# A minibinder against transcription factor E

This site on the HTH TFE/IIEalpha-type domain of transcription factor E from Staphylothermus marinus posed a mixed chemical problem. Leucines and isoleucines offered a nonpolar surface to bury, but among them lay charged side chains and a glycine loop. Burying polar groups costs energy unless new partners replace the water they lose.

No binding was measured: every structure and outcome here came from computational prediction.

Target sequence: MYGEKAKKVLLHIIRSGGIVAEETLGKDIGMKSNEARKILQQLADEAILRYKTGRVGDKTLHLWILNIDQIE

Starting binder, 82 residues: PSKYARLLRRKFSRILKKEAKKGGLLGALFDAADEAIKERSDDDVIAAEKNAGDSRARMLSRLFYLMMGLPTPEADAIMRSQ

This is the structural model for those sequences.
Amino acid sequence: MYGEKAKKVLLHIIRSGGIVAEETLGKDIGMKSNEARKILQQLADEAILRYKTGRVGDKTLHLWILNIDQIE
Amino acid sequence: PSKYARLLRRKFSRILKKEAKKGGLLGALFDAADEAIKERSDDDVIAAEKNAGDSRARMLSRLFYLMMGLPTPEADAIMRSQ
């Protein structure tokens, strides 16, 4: 249930090089923004991801980064 | 070389699936990793085995770099940046 959607999110992050912007993730995998945010936060709560803000021009991006060294 | 790569892919998939059976969100990560490494070249798979050495812990670490498409341990510093 959660695992299936979490796998989808994680596979996309992996394919993106380990970093994804929250703003594009839902569109890229066809998931509602609020649903994607919940999954990202759940993954971060378990230290699978970490969160960081970034800037592109005037925009603030919400970045989620895979913690591959923290997982073992 | 293709026979060797096939053997290594089965070995790596078995390791990742065993870890994925632990379940939870970490299990989902190992499932995703197993799927992602299918997209890597035979050369990348062979390189991951050579660079892992004899350690099981290093093998898991190298499998994560393999799933990310990162060819060397130096890329580790980039992924660890904050």

At the start, binder helix 2 laid L25, L29 and A32 against the target's leucines, while binder E35 and E39 formed salt bridges with target K7 and R15. Binder helix 4 covered target I14, I68 and I71. Each round edited the best design so far and was judged against it. Below, residues belong to the binder unless marked as the target's.

## Helix 5 and the glycine loop

Round 1 changed M to Y at position 79, and the predicted affinity improved. Methionine had made no lasting contact, whereas tyrosine grazed target G17, I65 and L66. Its broad ring may have helped cover this patch, though such light contact was only a partial explanation. Y79 was carried forward.

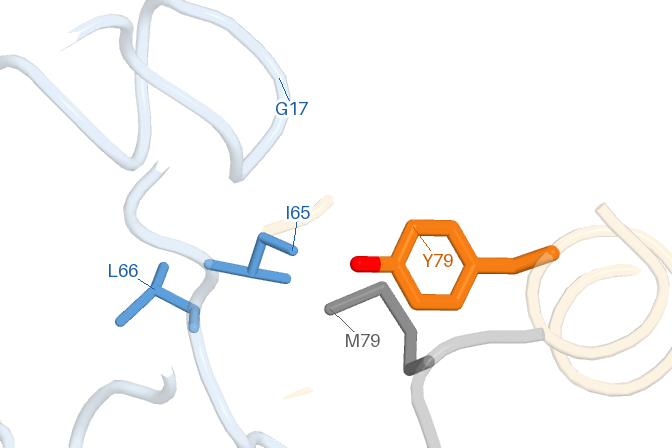
M to Y at position 79 near target G17, I65 and L66, with the old side chain gray, the new one orange and target residues blue. Dashes in these pictures mark polar contacts in a single prediction; only those that persist from model to model count as bonds in the text.

## The contact faces of helices 2 and 4

Round 2 combined D to W at position 31, A to Y at 32 and E to Q at 39. In sum, it was a large predicted setback. D31 had rested against target K7, A32 had nestled against target L10 and L11, and E39 had paired with target R15. The variant could not be placed reliably, so crowding and lost charge were only possible causes. It was discarded.

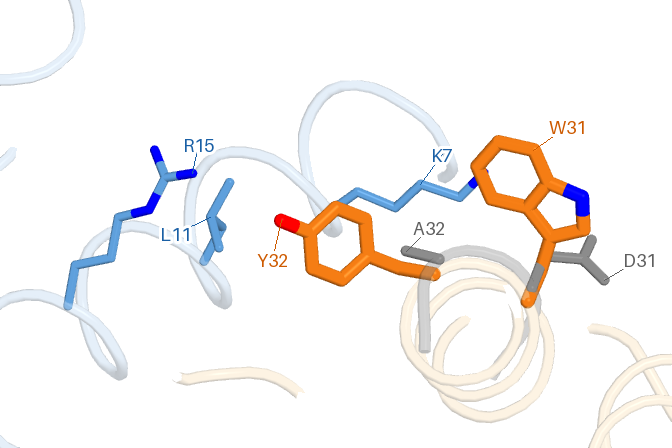
A to Y at position 32 and D to W at 31, with target K7, L11 and R15.

Round 3 changed A to L at position 28, S to R at 61 and M to A at 67. This variant was predicted to gain affinity. Residue 28 shifted from target A6 and K7 to target G3. R61 reached target I68, where serine had lacked a stable partner, while A67 kept only a trace of methionine's contact with target I14. Arginine's long aliphatic stem suits an isoleucine neighbor, but no single edit could be credited. All three were kept.

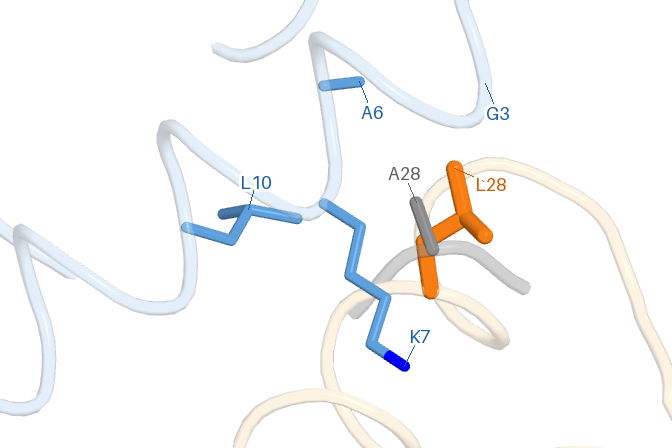
A to L at position 28, with target G3, A6, K7 and L10.

Round 4 introduced L to I at position 29, E to G at 39 and M to Y at 68. The computed effect was strongly unfavorable for binding. L29 had touched target L10 and L66, E39 had paired with target R15, and M68 had fitted against target I14, G17 and I68. No trustworthy arrangement emerged afterward. Stiffer side chains may have fitted poorly, and glycine both removes a charge and tends to weaken helices. The edits were dropped.

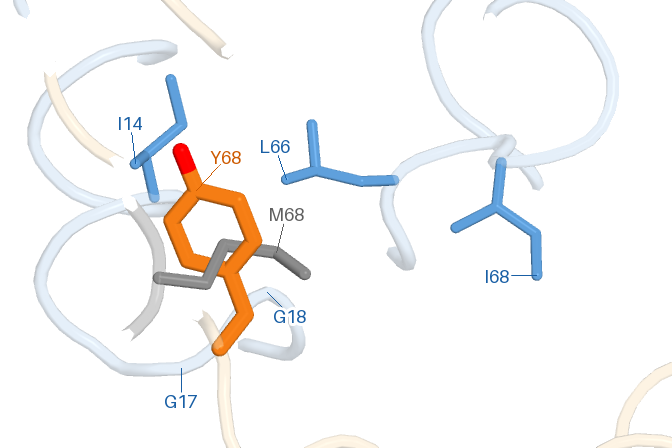
M to Y at position 68, with target I14, G17, G18, L66 and I68.

## Helix 2 and the helix 5 patch

Round 5 changed L to A at position 28 and D to M at 31, and the modelled affinity held steady. Residue 28 returned from target G3 to target A6 and K7. M31 still lay against target K7 but could not form aspartate's salt bridge, suggesting that this pair was replaceable. Neither edit was kept.

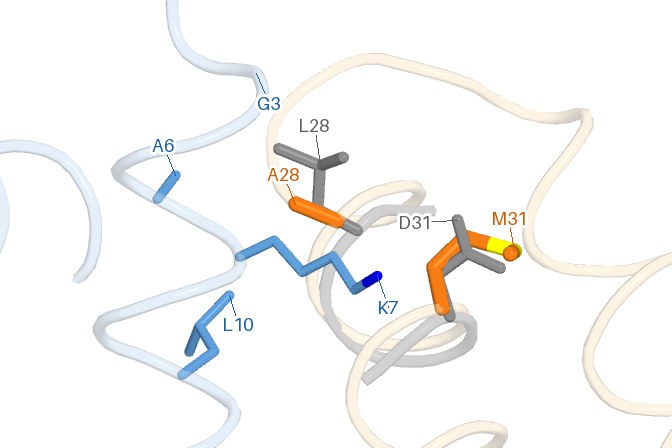
L to A at position 28 and D to M at 31, with target G3, A6, K7 and L10.

Round 6 combined L to R at position 26, L to A at 28 and Y to L at 79. Overall, the prediction was a neutral change. R26 pressed more closely on target I48 and hydrogen-bonded to the backbone of target Q70, while residue 28 moved from target G3 to K7. L79 retained target I19 but lost tyrosine's contact with the glycine loop and its hydrogen bond to the target L66 backbone. Gains and losses may have cancelled, and the variant was set aside.

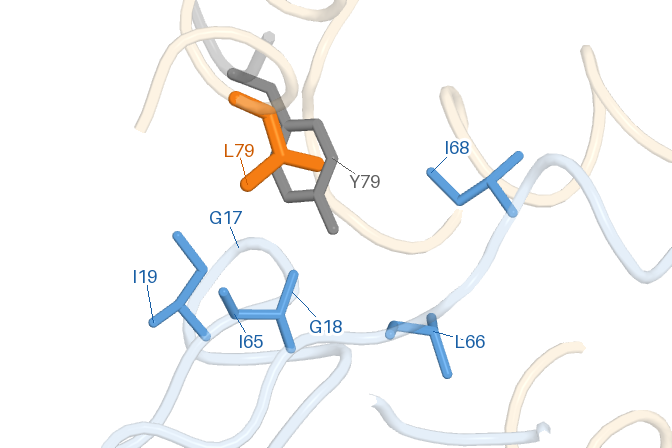
Y to L at position 79, with target G17, G18, I19 and L66.

Round 7 changed Y to I at position 79. The variant was expected to keep the affinity of the best design so far. Isoleucine gave up tyrosine's packing and hydrogen bond, only brushing target G17 and R50. A salt bridge appeared between R80 and target D69, perhaps compensating. Y79 stayed.

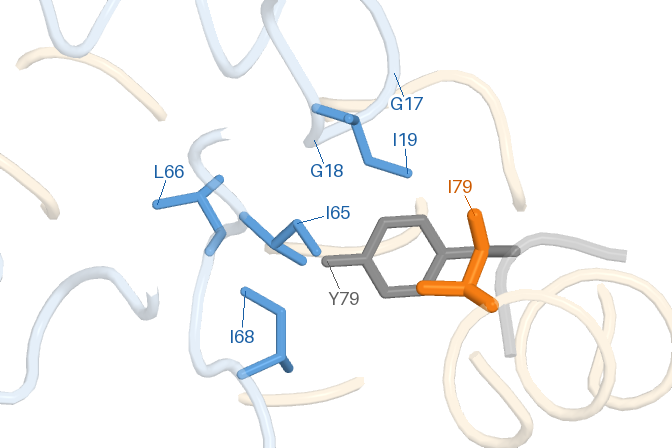
Y to I at position 79, with target G17, G18, I19 and L66.

Round 8 introduced A to W at position 32, E to Y at 39 and R to Y at 61. The predicted effect on binding was strongly unfavorable. The old residues had met target L10 and L11, R15, and I68, respectively; the new ones had no dependable placement. As in round 2, a large ring at 32 accompanied loss of the acid at 39, so these possible causes could not be separated. All three edits were discarded.

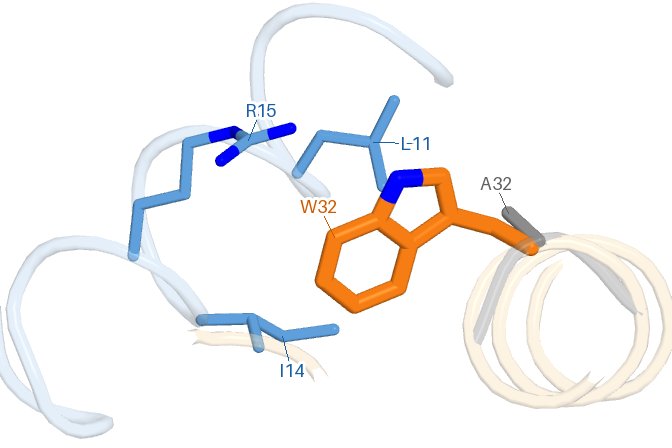
A to W at position 32, with target L11, I14 and R15.

Round 9 changed L to V at position 28 and D to Q at 31, and the computed affinity stayed about level. Valine met target A6 and K7 instead of G3. Glutamine kept contact with target K7 without the salt bridge, again suggesting that position 31 needed no charge. Neither was adopted.

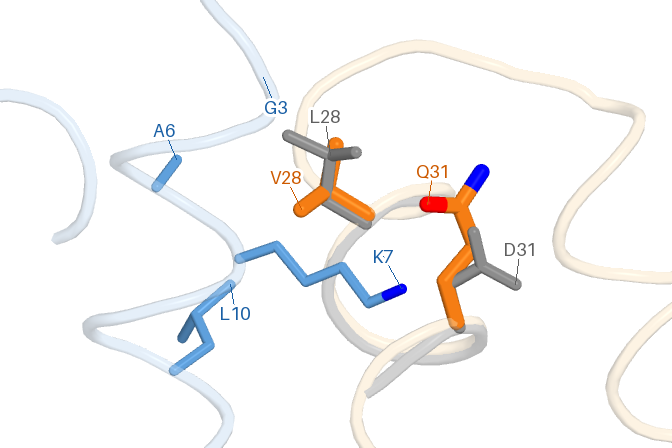
L to V at position 28 and D to Q at 31, with target G3, A6, K7 and L10.

Round 10 changed L to T at position 28, which amounted to a neutral change in the prediction. Threonine exchanged target G3 for target A6, K7 and L10, and was not kept. The position seemed tolerant, making leucine an unlikely sole source of the gain in round 3.

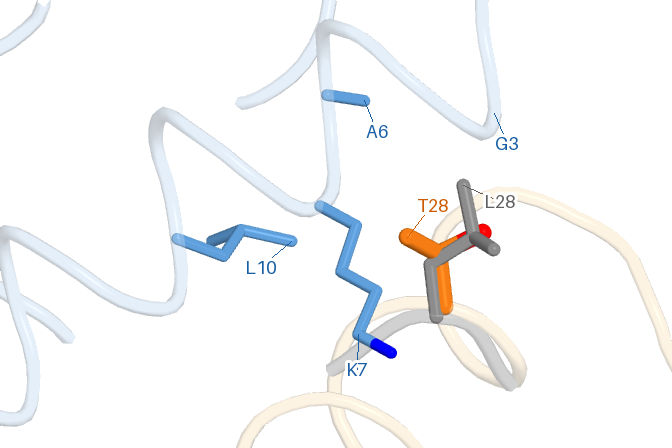
L to T at position 28, with target G3, A6, K7 and L10.

## Around target I65 to I71

Round 11 changed E to A at position 49 and F to L at 64. The variant was predicted to gain affinity. Residue 49, in helix 3, had no persistent target contact in either form, and L64 touched target I68 and I71 just as phenylalanine had. Leucine may have fitted these branched side chains more easily, but the contacts did not explain the gain. Both edits were carried forward.

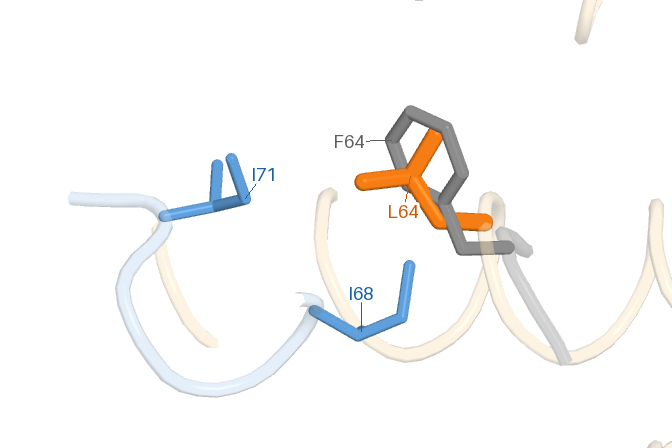
F to L at position 64, with target I68 and I71.

Round 12 combined R to K at position 61, Y to F at 65 and Y to I at 79. The modelled effect was unfavorable for binding. K61 and F65 still touched target I68 but lost their respective hydrogen bonds to the target I71 backbone and target D69. Y79 had bonded to the backbone of target G18 and L66, whereas I79 only skimmed the surface. Losing these polar contacts plausibly hurt, and the edits were dropped.

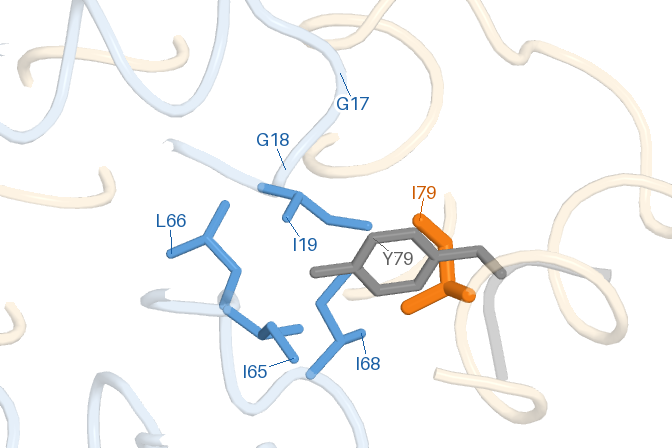
Y to I at position 79, with target G18, I19, I65 and L66.

Round 13 changed Y to I at position 79 alone, and the predicted affinity declined. Isoleucine held no lasting contact, forfeiting the backbone hydrogen bonds and the packing against target G18, I19 and I65. The same edit had been neutral in round 7, so tyrosine's value apparently depended on the surrounding design. Y79 was retained.

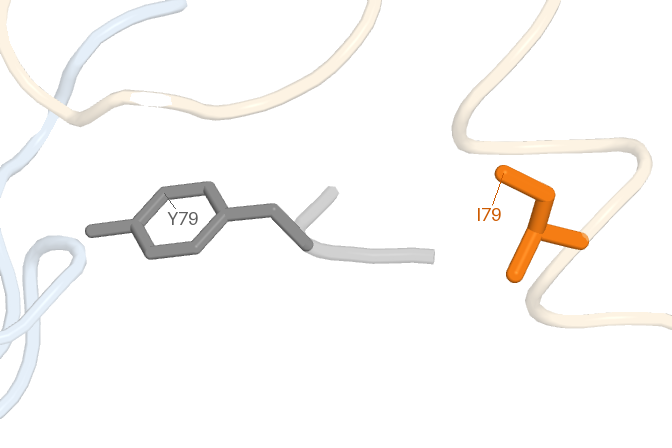
Y to I at position 79, with the old binder laid onto the new pose.

## Around target I14, R15 and the glycine loop

Round 14 changed A to F at position 33. The prediction was a large setback. Alanine had scarcely reached target I14; phenylalanine pressed against it, while the salt bridges from D31 to target K7 and from E35 to target R15 disappeared. The ring may have wedged helix 2 out of position, even though its chemistry matched its neighbor. A33 stayed.

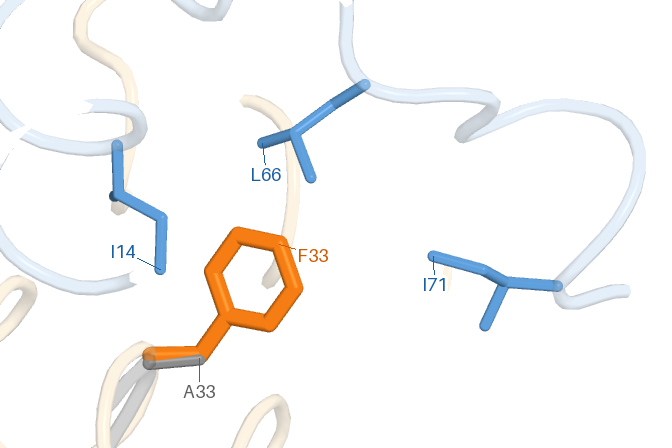
A to F at position 33, with target I14, L66 and I71.

Round 15 changed I to L at position 46 and Y to I at 79. The variant was expected to roughly match the affinity of the best design so far. Residue 46 made no stable target contact before or after, and I79 again lost tyrosine's interactions. Q82 gained contact with target D69, but the contacts did not clearly explain the difference from round 13. Neither edit was kept.

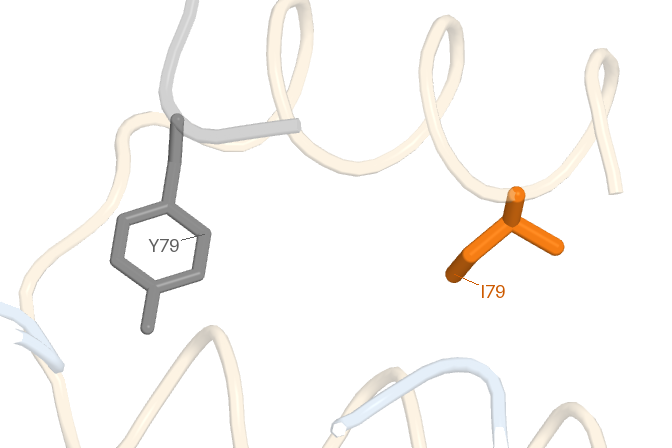
Y to I at position 79, with the old binder superimposed on the new pose.

Round 16 introduced E to G at position 39 and Y to M at 79. The computed effect was probably unfavorable for binding. Neither new residue engaged the target consistently: tyrosine's backbone bonds vanished, and target R15 lost its salt bridges to both E39 and E35. Either edit could have contributed, and both were dropped.

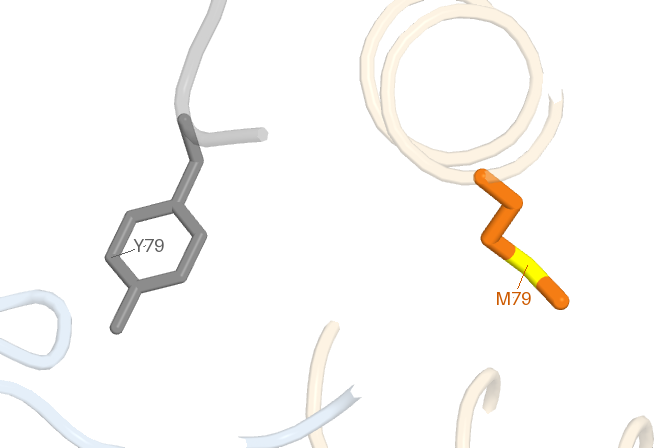
Y to M at position 79, with the old binder laid onto the new pose.

## The whole interface

The best design overall came from round 11 and was predicted to bind far better than the start. It differed by L28, A49, R61, L64, A67 and Y79.

Final sequence: PSKYARLLRRKFSRILKKEAKKGGLLGLLFDAADEAIKERSDDDVIAAAKNAGDSRARMLRRLLYLAMGLPTPEADAIYRSQ

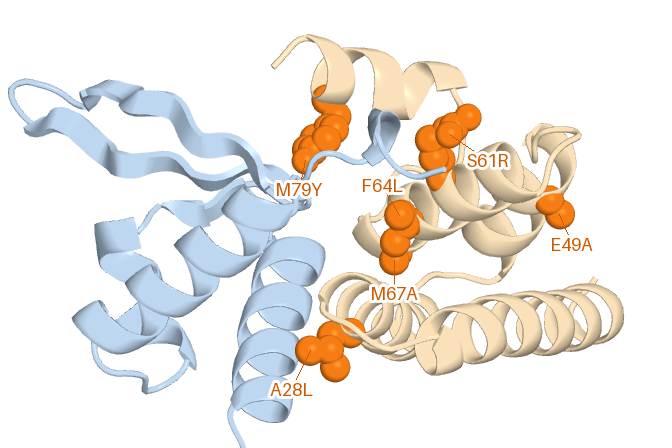
The final complex, with the target pale blue, the binder pale orange and side chains that differ from the start as orange spheres.

The predictions favored a nonpolar center with polar partners around it. L25, L29 and A32 covered the target's leucines, L64 and M68 covered its isoleucines, and the acids E35 and E39 met target K7 and R15. R61, Y65 and Y79 each combined packing with hydrogen bonding, although only position 79 was tested alone, and its preference for tyrosine depended on context. Positions 28 and 31 accepted several kinds of side chain.

The clearest thing to avoid was a bulky ring at position 33. Combined edits also argued, less directly, against large aromatics at 32, against removing the acid at 39 and against reshaping L29 and M68. In these predictions, the target favored small residues where helix 2 lay close, aliphatic ones over its nonpolar surface, and hydrogen-bond partners for its exposed backbone.